Biochemist: Which surface of the target does this nanobody cover? The target is a peptidase S24/S26A/S26B/S26C domain-containing protein from Actinomycetes, possibly just one domain of it.

Target sequence: MSGDGFRPLLPVGQVLVRGRSMEPHLRDGDRLVVRWDRAAVRAARPGAVAVVRLPGGRPLSVKRLAFREQDAWWVERDNPAEGVDSWQVGAVPDADVLAIALFRLWPDPGKITAPRRAQG

Starting nanobody: QWQLVESGGGLVQAGGSLRLSCTASGFNISNNPSGWYRQTAGNEREWVAFIYPTGYTQYADSVKGRFTISRDNAKNTVYLQMNSLKPEDTAVYYCATADYERRRGISWGQGTPVTVSS

In silico complex, binder last:
Amino acid sequence: MSGDGFRPLLPVGQVLVRGRSMEPHLRDGDRLVVRWDRAAVRAARPGAVAVVRLPGGRPLSVKRLAFREQDAWWVERDNPAEGVDSWQVGAVPDADVLAIALFRLWPDPGKITAPRRAQG
Amino acid sequence: QWQLVESGGGLVQAGGSLRLSCTASGFNISNNPSGWYRQTAGNEREWVAFIYPTGYTQYADSVKGRFTISRDNAKNTVYLQMNSLKPEDTAVYYCATADYERRRGISWGQGTPVTVSS
């Protein structure tokens, strides 16, 4: 349903955040505008929010890109109380980083803020 | 240069306890997730316990209720208290933490062996 207005011109879409693994920065029900194109994914920097396929046949999830090593990303959840990330399941190969989030569209439009731990 | 040094491993009888320590130098362990993995011969390293900067802890199912991770920020040290040890806990235990500011990302210790006899 959502995202129909983005497809004709750019590889942009919407994703629905489910669960609480990215709290407090993203909440269950947040709608994000994302880019699916390989150029956007290749240009990603540490701190970006991405749609990823975690290792082990897990469903797609939204995680924060922490750092890159060789051809993989170490990804982290913002809320360690919920879900898993690379600390439990390992690094995500570049091919499994599927989209980069641009901003939250709904319910509170705006930038996706970063965790304060990485201030330096 | 930075490093992680594990200590506290050894030989213990089943049902006993050990406390592992991991001290970091050259960087601040409290700003990053850190914790413990273990590895037996011929197998991949498996995660055991983690502590996050917020103080949240997470444990592998096989050690819940028996192991406790904690951190002393003043000593730049992470601890793993291992109680009610079983022969299946026999492994080399490795401390790990992130290094967001450097090129590598993950810092590993050299490992401390733990043997649990039946």

Structural biologist: It covers a patch made of the target's helical residues W87, Q88 and R117, strand residues including F67, W74 and E76, and loop residues R77, P80 and A81. Numbering is sequential along each chain, with no antibody scheme. Every structure and change in binding here is computed rather than measured.

Biochemist: The first round puts R104H, G105M and I106P into the nanobody's CDR3. What happens?

Structural biologist: Predicted affinity is lower. H104 and the backbone of M105 gain hydrogen bonds to target E69, and the methionine spreads over surface that glycine hardly reached. However, P106 loses the isoleucine's contact with target F67, and binder Y52 loses its hydrogen bond to target Q88. Those losses may outweigh the gains, and the starting design remains the baseline.

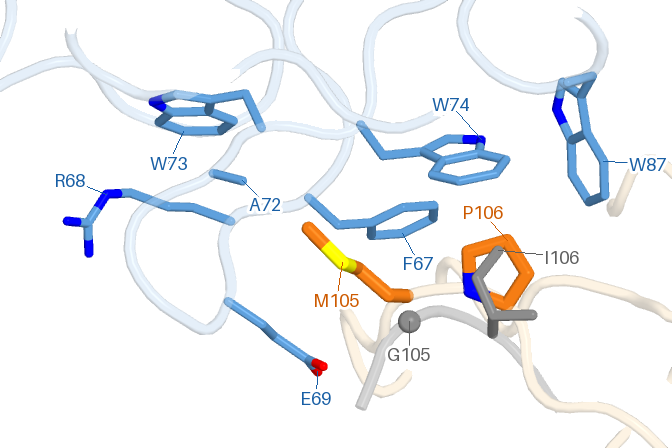
G105M and I106P near target F67, E69, W74 and W87, with old side chains gray, new ones orange and target residues blue. The close-ups each come from a single predicted structure, whose polar contacts are dashed; the text counts only contacts that most of the models share.

Biochemist: What about N31D in CDR1?

Structural biologist: Computed binding is essentially unchanged. Asparagine and aspartate both only graze target R117, so the new charge finds no firm partner.

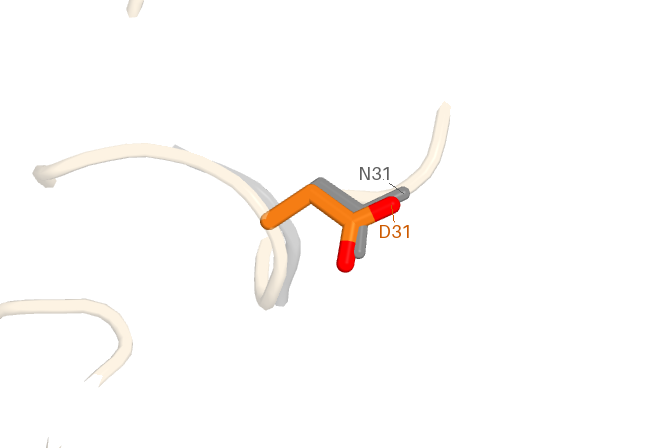
N31D, with no target residue near enough to be drawn.

Biochemist: And I106L in CDR3?

Structural biologist: That is predicted to impair binding. Isoleucine rests against target F67, W74 and W87, whereas the leucine variant cannot be placed reliably. The two are equally large, so the position of the branch probably matters against these rings.

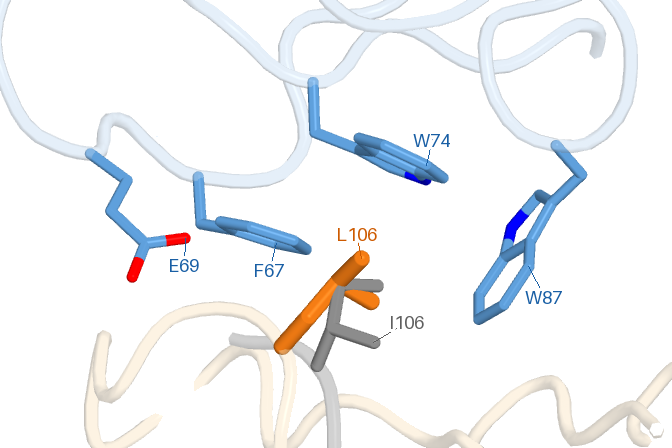
I106L beside target F67, E69, W74 and W87.

Biochemist: How does T54S in CDR2 fare?

Structural biologist: The modelled interaction stays about the same. Either residue just brushes target P80, so threonine's methyl seems to contribute little. The baseline keeps threonine.

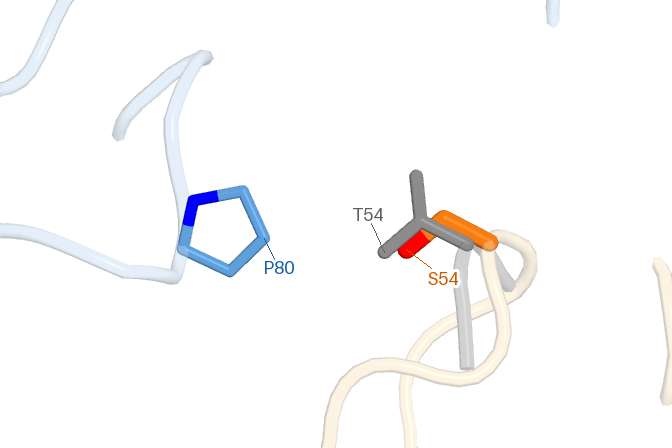
T54S next to target P80.

Biochemist: What does P33W do in CDR1?

Structural biologist: Computed binding goes down sharply. Proline lies against target W87, and with tryptophan there is no dependable binding arrangement. The large indole probably cannot fit where the compact ring sits.

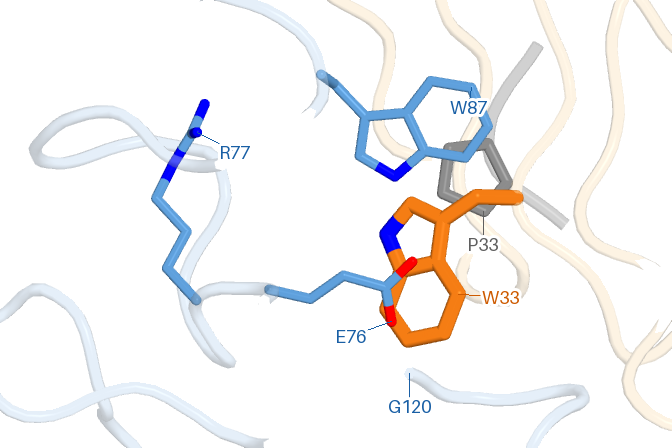
P33W with target E76, R77, W87 and G120.

Biochemist: Suppose P53G and Q58E in CDR2 come with G105S in CDR3?

Structural biologist: The modelled interaction gets weaker. Binder Q58 hydrogen-bonds to target R77 and Q88; glutamate keeps the Q88 bond and forms a salt bridge with R77. Position 53 has no stable contact either way, and 105 stays marginal. These contacts don't explain the decline.

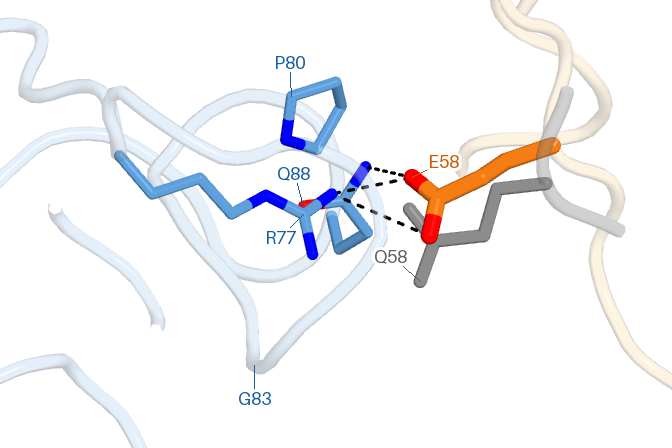
Q58E among target R77, P80, G83 and Q88.

Biochemist: What comes of A98I in CDR3?

Structural biologist: Predicted affinity is lower. Alanine's methyl meets target W87, while the isoleucine variant has no clear placement. I infer that there is little room for a branched side chain here.

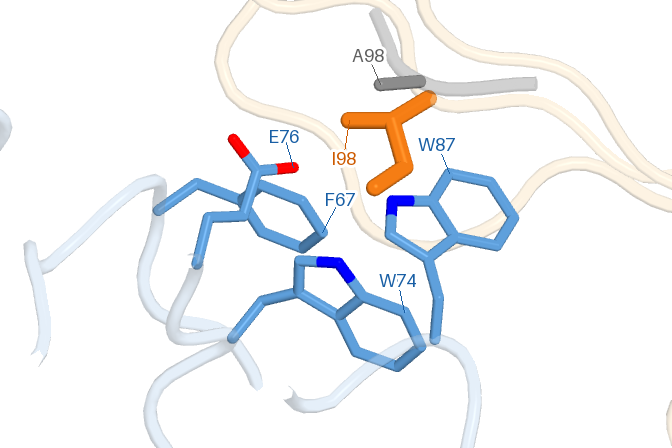
A98I near target F67, W74, E76 and W87.

Biochemist: This round combines N31D and S34T in CDR1 with I106L. What is the result?

Structural biologist: Computed binding goes down. Position 31 still skims target R117, and 34 makes no lasting contact. L106 retains target W74 and W87 but loses F67. The binder's G105 backbone gains a hydrogen bond to target E69, while its Y52 loses the one to Q88. Leucine is the likeliest cause, since it also costs on its own.

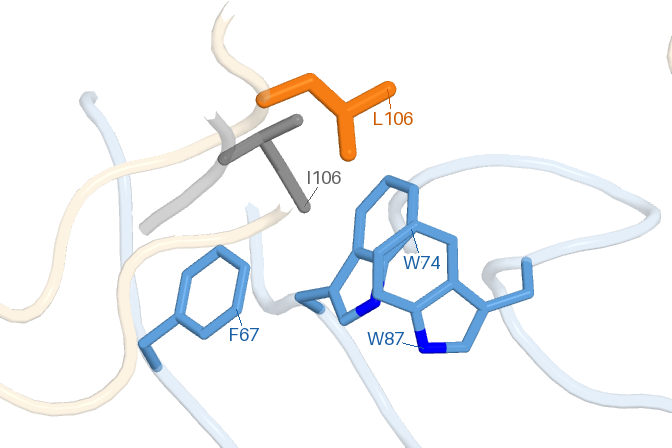
I106L with target F67, W74 and W87.

Biochemist: And Y52E in CDR2?

Structural biologist: It is predicted to impair binding severely. Tyrosine hydrogen-bonds to target R77 and Q88 and leans on P80; the glutamate variant has no trustworthy pose. A negative charge might look attractive near arginine, but it probably cannot replace the ring's reach and packing.

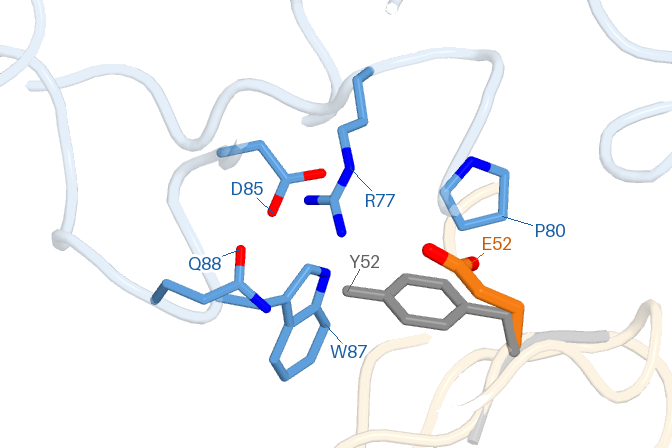
Y52E laid onto the baseline's pose, near target R77, P80, W87 and Q88.

Biochemist: Back in CDR3, what about A98L?

Structural biologist: The modelled interaction gets much weaker. Alanine's contact with target W87 again gives way to an uncertain arrangement. Both larger side chains fare poorly, which suggests that space matters more here than added hydrophobicity.

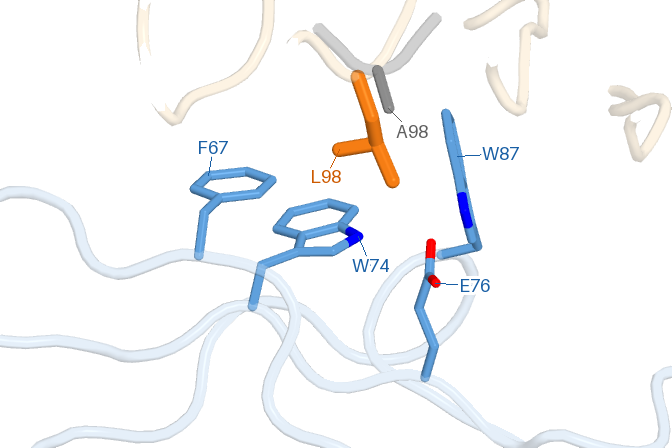
A98L beside target F67, W74, E76 and W87.

Biochemist: What if CDR3 takes A98I, Y100F and R103E together?

Structural biologist: Predicted affinity is lower. In the baseline, Y100 contacts target A66, F67 and R117 and hydrogen-bonds to E76, while R103 hardly reaches target R68. Phenylalanine lacks the hydroxyl suited to such a bond, but the variant's contacts are too uncertain to read. A98I alone already costs, so I cannot specifically blame the other swaps.

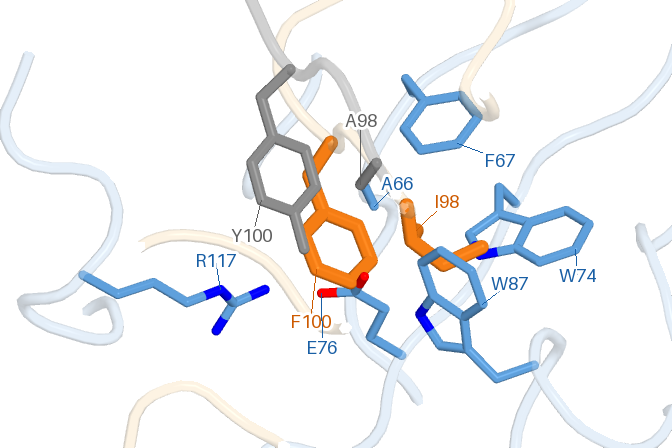
Y100F and A98I laid onto the baseline's pose, with target F67, E76, W87 and R117.

Biochemist: How about P33M in CDR1 with Y56I and Q58Y in CDR2?

Structural biologist: Computed binding goes down a long way. The original residues engage the target at W87, at P80 and A81, and at R77 and Q88, respectively. The variant finds no convincing placement, perhaps because packing and hydrogen bonding are disturbed together. The individual effects cannot be separated.

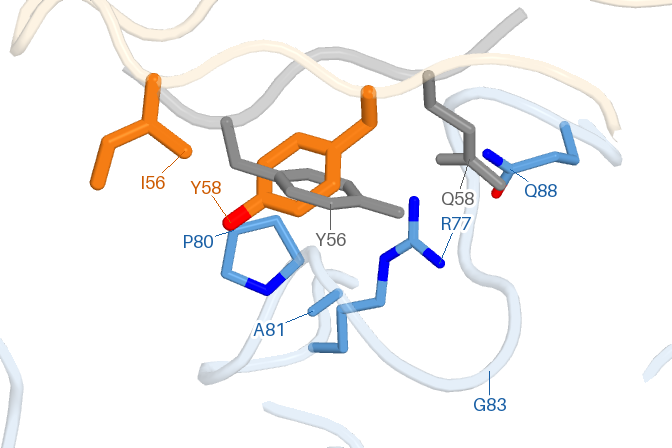
Q58Y and Y56I near target R77, P80, A81 and Q88.

Biochemist: And F50Y and Y56V in CDR2, plus G105E?

Structural biologist: That set is predicted to impair binding. Position 50 keeps target W87 and 105 remains peripheral, but the short V56 loses tyrosine's hold on target P80 and A81. Binder Y52 also loses its bond to Q88. New packing by binder N31, W47 and R104, on target A118, W87 and P46 respectively, apparently fails to compensate.

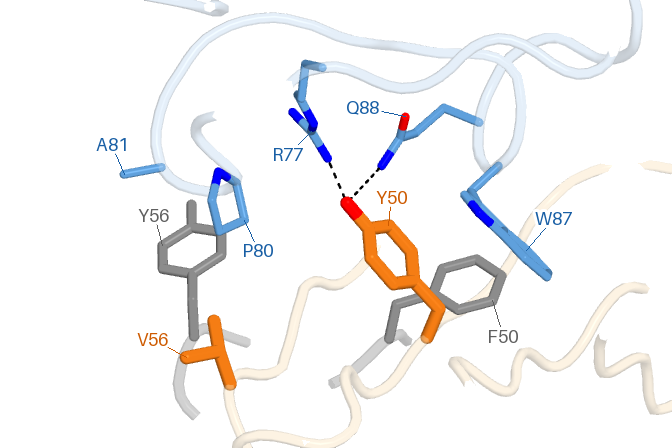
F50Y and Y56V with target R77, P80, A81, W87 and Q88.

Biochemist: What do T97V, G105L and I106F do in CDR3?

Structural biologist: The modelled interaction gets weaker. Originally, T97 just grazes target W87 and G105 grazes F67, while I106 sits against the target's aromatic cluster. The variant's position is unresolved, so crowding by the added bulk is only a guess.

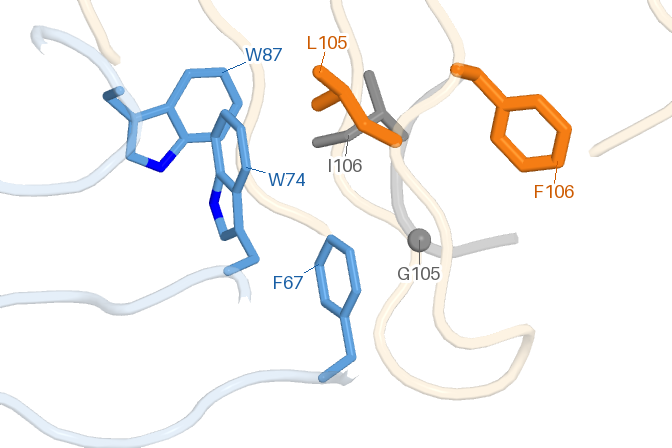
G105L and I106F beside target F67, W74 and W87.

Biochemist: What does Q58E do by itself?

Structural biologist: Predicted affinity is lower. Glutamine's hydrogen bond to target R77 again becomes a salt bridge, and the Q88 bond persists. Stripping water from a carboxylate may cost more than the pairing returns. This swap could also account for the earlier decline with P53G and G105S.

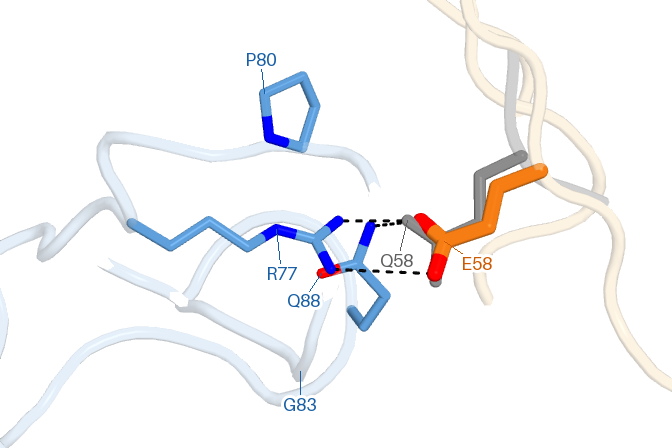
Q58E near target R77, P80, G83 and Q88.

Biochemist: Take N31D, P53D and R104P, one in each CDR. What happens?

Structural biologist: Computed binding goes up, and all three swaps enter the baseline. Where proline had no stable contact, D53 forms a salt bridge with target R117. D31 loses its faint contact with that arginine, and position 104 shifts from brushing target E69 to brushing F67. The salt bridge is a plausible cause, since it adds an interaction without displacing one, though P104 might also stiffen CDR3. Neither is tested alone, and N31D by itself is neutral.

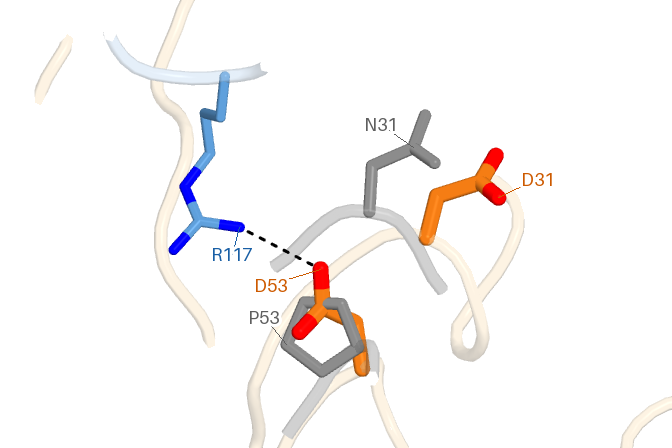
P53D and N31D with target R117.

Biochemist: On that baseline, how does F50L in CDR2 fare?

Structural biologist: It is predicted to improve binding and is carried forward. Phenylalanine contacts target W87, whereas leucine meets both W87 and Q88. Binder Y52 now reaches W87 too, although binder Q58 loses its packing against Q88. The smaller, more flexible side chain may let its neighbours settle around the tryptophan.

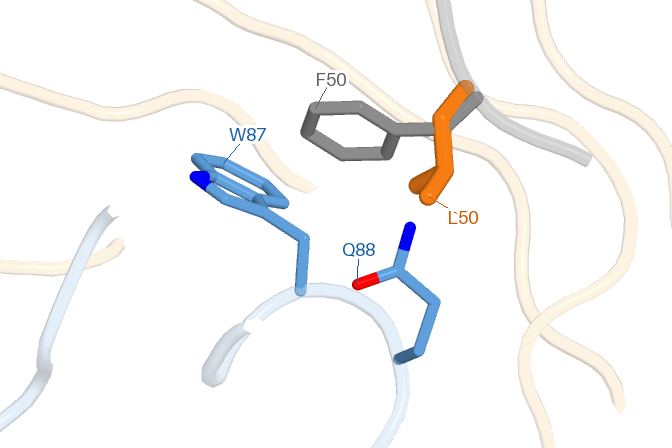
F50L beside target W87 and Q88.

Biochemist: What about L50F, with D99N and I106L in CDR3?

Structural biologist: The modelled interaction gets weaker, so the baseline stands. F50 gives up target Q88, and binder Y52 loses both its W87 contact and its Q88 hydrogen bond. Position 99 still only skims target F67, while L106 keeps the aromatic contacts and adds target E69. Undoing F50L probably contributes, and I106L may as well.

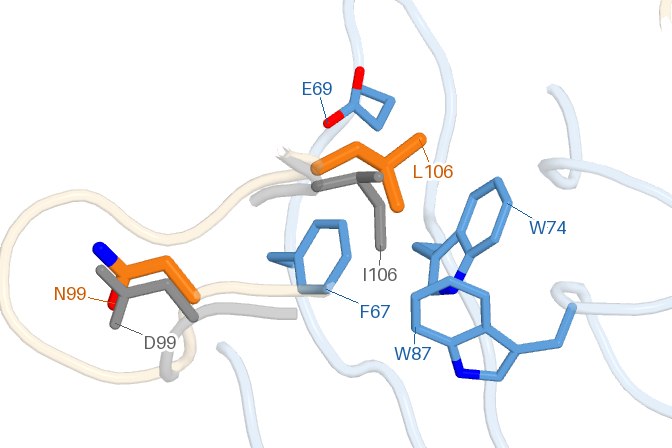
I106L and D99N near target F67, E69, W74 and W87.

Biochemist: And Y52D in CDR2?

Structural biologist: Predicted affinity is far lower. Aspartate keeps target P80 but loses tyrosine's hydrogen bonds to R77 and Q88 and its contact with W87. Binder L50 also loses target Q88, and binder A98 loses F67. As with glutamate, a shorter acidic side chain seems unable to span this site.

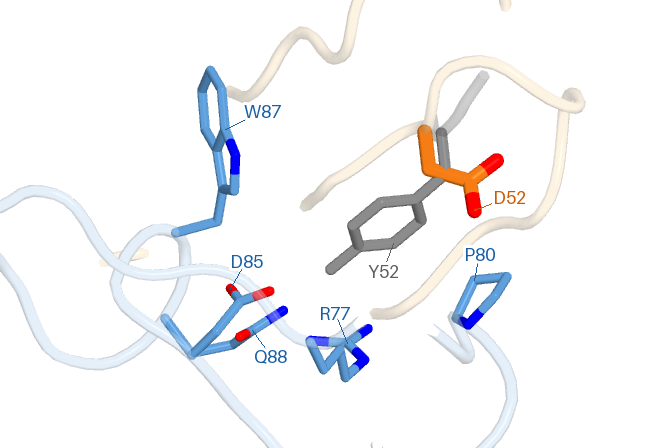
Y52D among target R77, P80, D85, W87 and Q88.

Biochemist: Which design comes out best overall?

Structural biologist: The one carrying N31D, F50L, P53D and R104P. Its predicted affinity is much higher than the starting design's, with moderate confidence in the modelled interface.

Its sequence: QWQLVESGGGLVQAGGSLRLSCTASGFNISDNPSGWYRQTAGNEREWVALIYDTGYTQYADSVKGRFTISRDNAKNTVYLQMNSLKPEDTAVYYCATADYERRPGISWGQGTPVTVSS

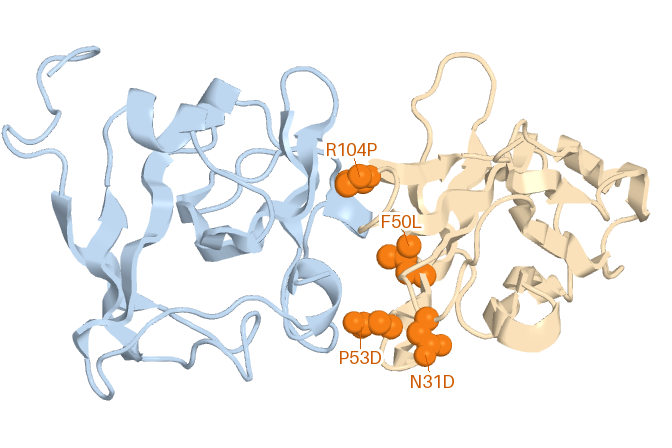
The whole final complex, with the target pale blue, the binder pale orange and side chains that differ from the start as orange spheres.

Biochemist: So what does this target want from a binder?

Structural biologist: The predictions favor a close fit around target W87: compact P33 and A98, leucine over phenylalanine at 50, and isoleucine at 106, which also meets target F67 and W74. In the binder's framework, Y37 hydrogen-bonds to the W87 backbone and W47 rests on target Q88, though neither is varied.

Around that core, they favor binder Y52 and a neutral Q58 for hydrogen bonding to target R77 and Q88. They also support Y56 against target P80 and A81, Y100 against F67 and E76, D53 paired with R117, and P104, which lies against F67 in the final model, although these positions are only changed in combinations.

They argue against bulk at binder positions 33 and 98, acids at 52 and 58, and replacing I106. A nearby target arginine is not reason enough to add a negative charge: the modelled benefit seems to depend on what the old side chain already provides.